Substitutions in a minibinder against 5-formyltetrahydrofolate cyclo-ligase

The target was 5-formyltetrahydrofolate cyclo-ligase from an Actinomycetota bacterium.

Target sequence: MTPNKSVLRETAKIRRTKRTSSPPTPELIEYLKIKYPNQSKIGCYLNKMGEVSTKELISELASSYQLYGPTVQGQTLIWRKIDNSFQLGPFQIPEPTSEITIEASSLQCFILPALAVDLNGTRLGFGAGYFDRNLMNVQAEKIVLVHEEDVLTYIPQEPHDVSIDLIATESRLIKTNNQTVHN

Starting binder sequence: RLTVRLTRRAPAGDPVRQILDFDEDDDGITISASFEFPPAGRLTLAERLSVVQEGAAEVERLAEELRRQ

Computed backbone of the complex, before any changes:
């Protein structure tokens, strides 16, 4: 029987309650420094409890890159500069509140959260579709951060799901079968 | 609606302005929080984000307490 996304979400949520957040492998920063020139514009989520931690990553990247974080607006996202002011958005997710915004199409790279991901680049989110809608026609590299146990064999893919190019766990980087950007 | 405004000191002594909004509707009470850090303060970005995450945990504990009433 093929598991549906609702079952996979519930299973992943249970795993999150049993662990503490870890930062991603340090290899991610080295990957970004090799691939993206200084002052490249990178979108990066601000983690809640149970997600891979981004605070150390953001602090390290800020010396080299211009960083923007997602803020929920209606059914989609606005990317706001990460600087001096924040709020808690829906589900207690940290969001920047800077007036400096950027279009998703102007970001060179995205660092995204997920409940799980598979090796074909299918991302399992919470079901609200915010990133899927915001990034539907955006071609820049999409990197997901998950804990190793949330790298699954198979996730059912739907036409509107955002596709992932690189997976970073606490231990390693994994190029997905959906890698399209590097050429 | 009830708005509580706090100024508190982060670990490095920087003032952090925190605003809590309590909003009651048919679905219950919603608690929102925002945080402002001085641009010239001593906290690193990691430390600022830790303060925000600690605030999220505090909001969650407060929401649980209010549900018990």
């Amino acid at each position: 029987m093929t598991p549906n996304k609702s079952v996979l979400r519930e299973t992943a949520k249970i795993r999150r309650t049993k662990r503490t957040s870890s930062p991603p492998t340090p290899e991610l920063i080295e990957y970004l420094k090799i691939k993206y020139p200084n002052q490249s514009k990178i979108g990066c989520y601000l983690n809640k409890m149970g997600e891979v931690s981004t605070k150390e990553l953001i602090s390290e990247l800020a010396s080299s890159y211009q960083l923007y974080g997602p803020t929920v607006q209606g059914q989609t996202l606005i990317w706001r500069k990460i600087d001096n002011s924040f709020q808690l958005g829906p589900f207690q997710i940290p969001e920047p509140t800077s007036e400096i915004t950027i279009e998703a199409s102007s970001l060179q790279c995205f660092i995204l959260p997920a409940l799980a991901v598979d090796l074909n680049g299918t991302r399992l989110g919470f079901g609200a579709g915010y990133f899927d809608r915001n990034l539907m026609n955006v071609q820049a590299e999409k990197i997901v951060l998950v804990h190793e146990e949330d790298v699954l064999t198979y996730i059912p893919q739907e036409p509107h799901d955002v596709s992932i190019d690189l997976i970073a766990t606490e231990s390693r980087l994994i190029k997905t079968n959906n890698q399209t950007v590097h050429n | 609606r009830l708005t509580v405004r706090l100024t508190r000191r982060a670990p490095a002594g920087d003032p952090v302005r925190q605003i809590l909004d309590f909003d009651e509707d048919d679905d219950g009470i919603t608690i929102s929080a925002s945080f402002e850090f001085p641009p010239a303060g001593r906290l690193t970005l990691a430390e600022r984000l830790s303060v925000v995450q600690e605030g999220a945990a505090e909001v969650e504990r407060l929401a649980e307490e209010l549900r018990r009433q």

All structures and binding effects described here were computed, not measured.

With the starting design as the baseline, R17T+L43S raised predicted affinity. Neither binder position, 17 in a strand or 43 in a loop, kept steady contact with the target before or after. Nearby, binder F37 gained a backbone hydrogen bond to target N84, while binder R48 lost its bond to that residue. Any benefit was probably indirect and could not be assigned to either substitution. This mutant became the running best.

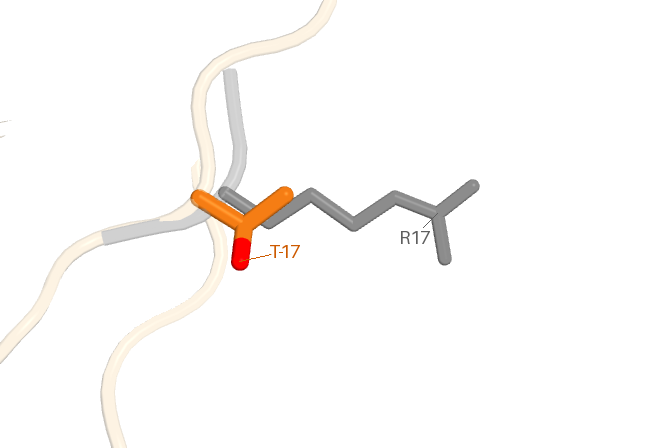
R17T, with no target residue near enough to draw; in the close-ups, old side chains are gray, new ones orange and target residues blue. In every panel, a dashed line is a polar contact in that particular model; some don't hold up in repeat predictions, and the text doesn't count them.

F37K greatly weakened predicted binding. Binder F37, in the loop after the third strand, had paired its backbone with target N84 and rested against N84 and F86. The mutant could not be placed reliably on the target, suggesting that a flexible, charged lysine was a poor replacement for the ring beside target F86.

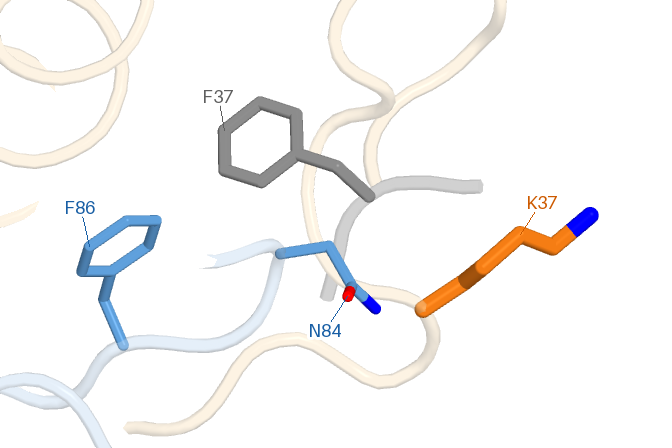
F37K laid onto the earlier design's pose, with target N84 and F86.

L45K+L49Y was predicted to be strongly affinity-reducing. Both leucines lay in the binder's helix, L45 against target I58, S59, I82 and D83, and L49 against target L46, K55, I58 and F86. No dependable pose emerged. Adding charge and bulk to this largely hydrophobic patch may have spoiled the fit, although the two effects could not be separated.

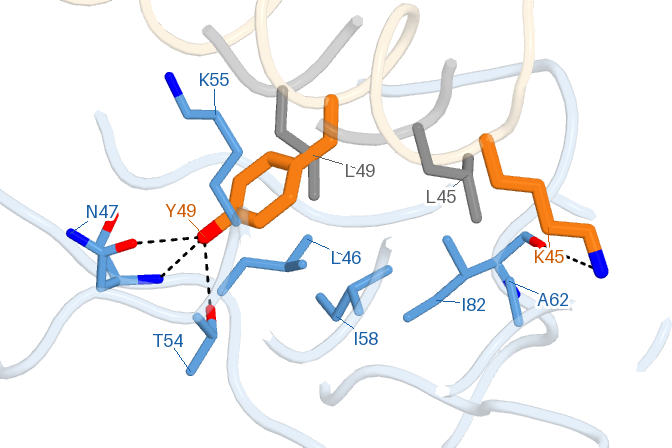
L45K+L49Y, with target residues including L46, K55, I58 and I82.

Relative to the running best, L45P+R48Y lowered predicted affinity sharply. Proline kept only the contact with target D83, while tyrosine leaned on target N84 and F86, where the arginine had only grazed D83 and N84. Farther away, binder A33 lost its backbone pairing with target L88, and binder S34 left target Q87. The binder appeared to have shifted, gaining some contacts at the cost of its strand pairing.

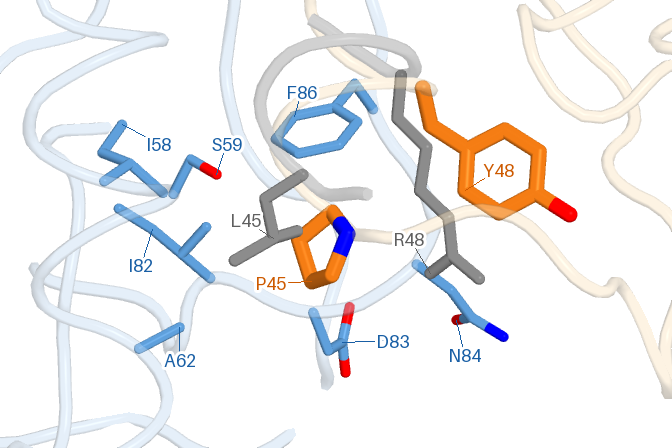
L45P+R48Y, with target residues including I58, D83, N84 and F86.

F35N+R48K made the modelled binding much weaker. Binder F35, in the third strand, had paired its backbone with target F86 and laid its ring on target L88, whereas binder R48 made only glancing contacts. The mutant had no trustworthy pose. A small polar asparagine would cover L88 poorly, though this pair alone could not establish the cause.

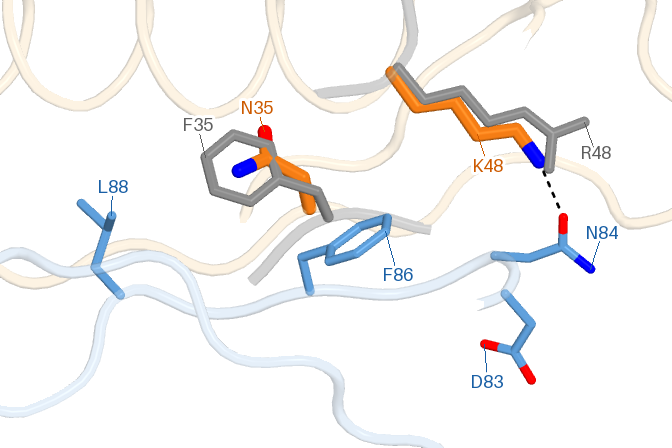
F35N+R48K, with target D83, N84, F86 and L88.

A33I+F35M was computed to be affinity-reducing. Both strand positions kept their backbone hydrogen bonds, and isoleucine touched target L88 as alanine had. Methionine, however, lost the ring's contact with L88, and binder F37 lost a backbone bond to target N84. New contacts elsewhere, including binder T30 against target P90, did not compensate. Strand pairing seemed to need side-chain packing alongside it.

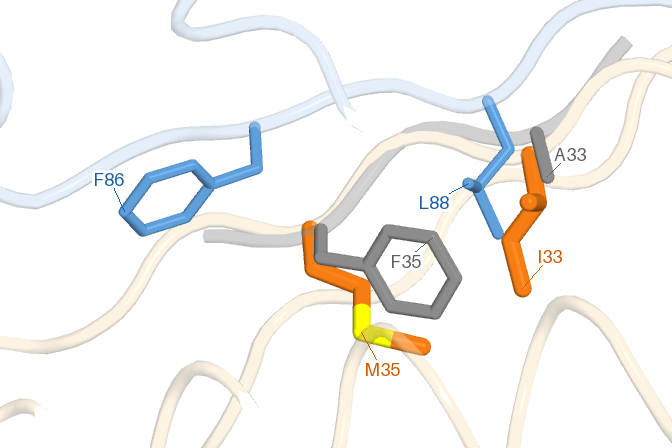
A33I+F35M, with target F86 and L88.

Against the running best, E36T+L49Y lowered predicted affinity. Binder strand position 36 only brushed target N84 and S85 with either side chain. Y49 formed hydrogen bonds to target T54 and the N47 backbone, but gave up the leucine's contact with target F86. Binder Q53 lost its own bond to the N47 backbone, and binder L45 and A46 lost contacts with target S59. The new polar bonds apparently did not repay the disturbed fit.

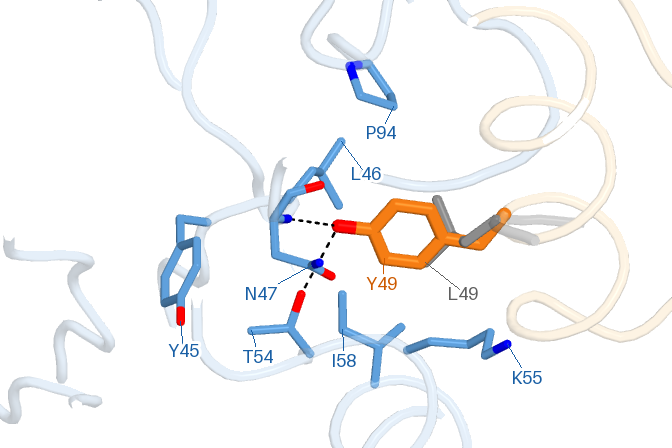
L49Y, with target residues including L46, N47, T54, K55 and I58.

L45D left predicted binding about unchanged. Aspartate still touched target I58 and S59 but no longer reached I82 or D83, and binder A46 lost its backbone bond to S59. The contacts did not explain this tolerance, but position 45 evidently did not require a hydrophobic side chain. The running best kept its leucine.

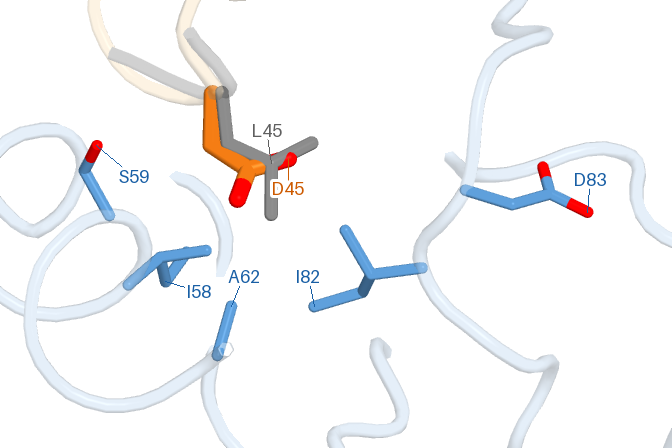
L45D, with target I58, S59, A62, I82 and D83.

A46G+L49R came out of the prediction as strongly affinity-reducing. Binder A46 had touched target K55 and made a backbone bond to target S59, and the mutant yielded no reliable complex. Glycine can destabilize a helix, and arginine would bring positive charge into the leucine's hydrophobic site beside target K55. Either could have contributed.

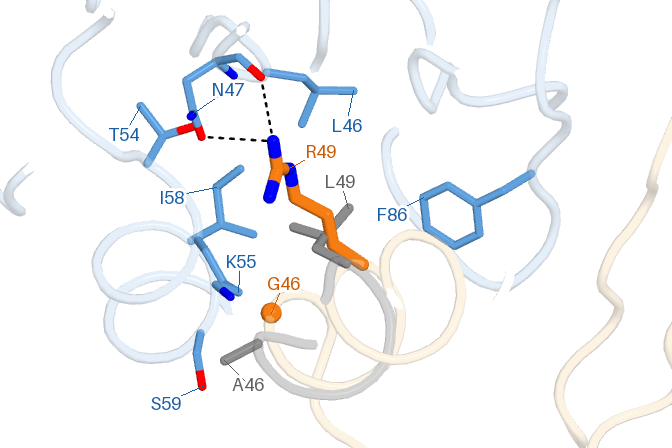
A46G+L49R, with target residues including L46, K55, I58, S59 and F86.

P39Y+A46Y kept predicted affinity near that of the running best. Binder loop position 39 barely reached target N84 either way. Y46 lay against target K55 and E56 but lacked the backbone bond to target S59, which binder L45 also stopped touching. There seemed to be room for large rings here without a net benefit, and neither was carried forward.

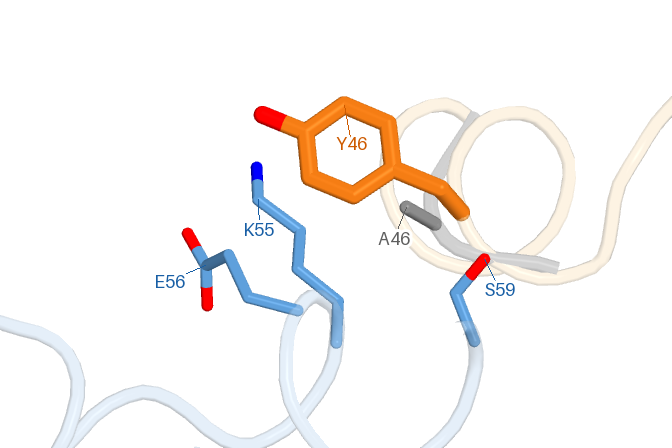
A46Y, with target K55, E56 and S59.

Q53R weakened predicted binding severely. Binder Q53, in the helix, had hydrogen-bonded to target K55 and to N47, including its backbone. Arginine kept the N47 bonds and added contact with target P94, but lost K55, while binder L45 and A46 lost their contacts with target S59. A likely reason is that glutamine can accept a hydrogen bond from lysine, whereas arginine cannot and carries a like charge.

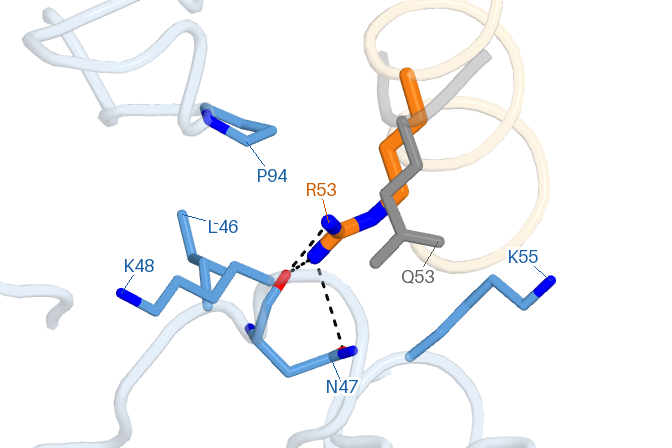
Q53R, with target residues including N47, K55 and P94.

F37Y+L49I was modelled as strongly affinity-reducing. Isoleucine touched the same target residues as leucine. Tyrosine stayed against target F86 and picked up S85, but lost the backbone bonds to N84. Binder Q53 also lost its bond to target K55, and binder A46 its bond to S59. Either the added hydroxyl or the altered branching could have displaced the binder, despite how conservative both looked.

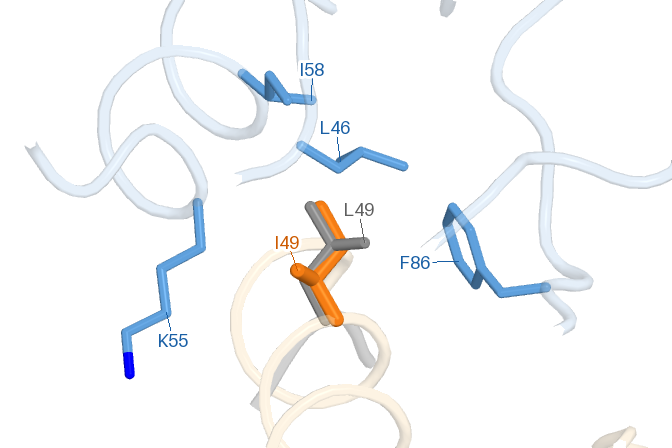
L49I, with target L46, K55, I58 and F86.

Compared with the running best, F35D+F37L lowered predicted affinity steeply. It removed the binder rings that had covered target L88 and F86, and no credible pose was found. Aspartate placed a charge beside a hydrophobic side chain, and leucine offered less surface than phenylalanine, so both plausibly contributed.

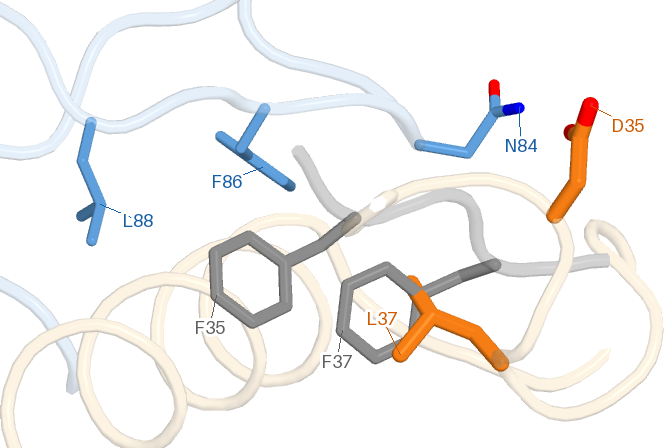
F35D+F37L laid onto the earlier design's pose, with target N84, F86 and L88.

L45A+R48N greatly weakened the computed binding. Alanine left the target's I58, S59 and I82 patch for F86, while asparagine touched F86 and bonded to the target N84 backbone. As with L45P+R48Y, binder A33 came away from target L88 and binder S34 from Q87. Since L45D alone had been tolerated, the shared shift might have arisen from position 48 or from the combinations.

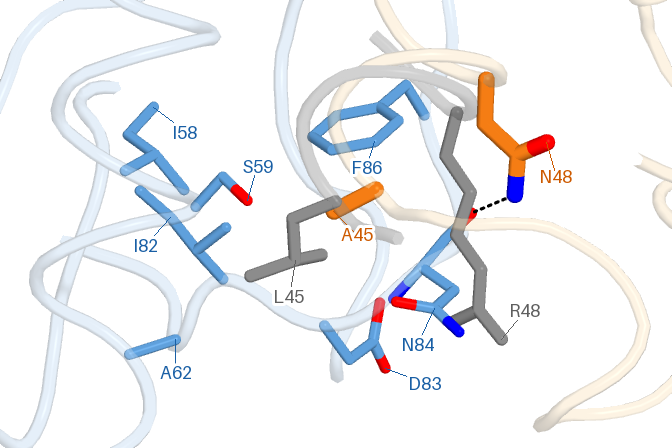
L45A+R48N, with target residues including I58, I82, N84 and F86.

F37W was affinity-reducing in the prediction. Tryptophan preserved the backbone pairing with target N84 and the contact with F86, but lost the additional backbone bond and the packing against N84. Binder Q53 lost its bond to target K55. An aromatic ring thus maintained a pose, but this larger one apparently fitted less well than phenylalanine.

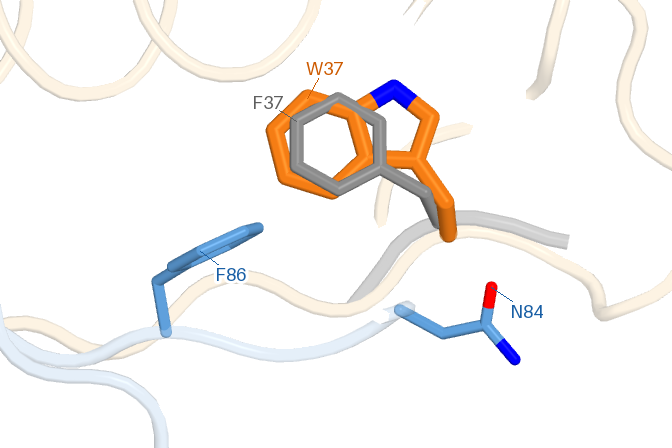
F37W, with target N84 and F86.

With the running best as the baseline, R48K raised predicted affinity. Where arginine had only grazed target D83 and N84, lysine formed a hydrogen bond to N84. Binder F37 gave up its additional backbone bond to N84 but kept the pairing. The slimmer lysine may have reached N84 more easily without moving the binder. This result also pointed to F35N as the likelier problem in F35N+R48K. The mutant became the running best.

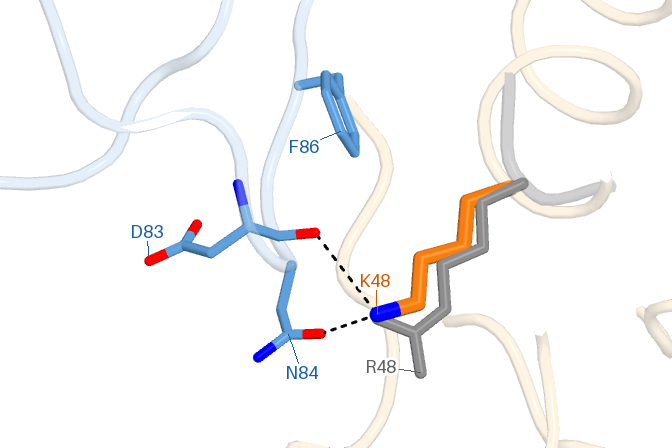
R48K, with target D83, N84 and F86.

The best design overall carried R17T+L43S+R48K. Its predicted binding was far better than that of the starting design, and its interface was modelled with confidence.

Final binder sequence: RLTVRLTRRAPAGDPVTQILDFDEDDDGITISASFEFPPAGRSTLAEKLSVVQEGAAEVERLAEELRRQ

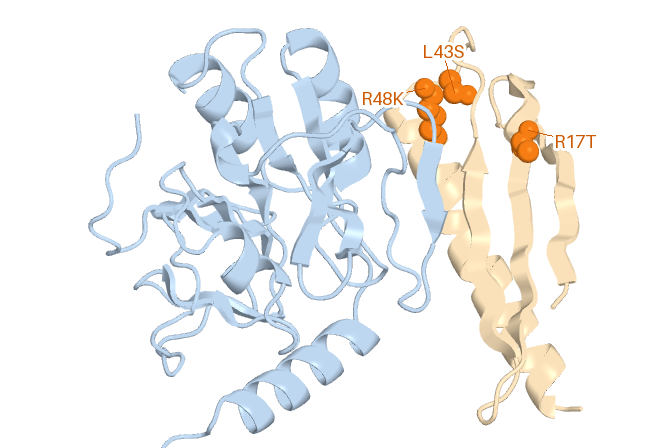
The final complex, with the target pale blue, the binder pale orange and side chains that differ from the start as orange spheres.

For this target, the predictions favored a binder whose A33, F35 and F37 paired their backbones with target L88, F86 and N84. Phenylalanine was preferred at 35, covering target L88, and at 37, against target F86. On the binder's helix, they favored leucine at 49 in the hydrophobic patch of target L46, I58 and F86, glutamine at 53 bonding to target N47 and K55, and lysine at 48 reaching target N84. Binder V52 and A56 added hydrophobic contacts but were never varied.

Binder positions 39, 45 and 46 accepted some substitutions without predicted gain. The predictions argued against lysine or tryptophan at 37, arginine at 53 and, on evidence from paired substitutions only, replacing F35 or L49 or changing 45 and 48 together. New contacts did not make up for losing the strand pairing or the bond from binder Q53 to target K55.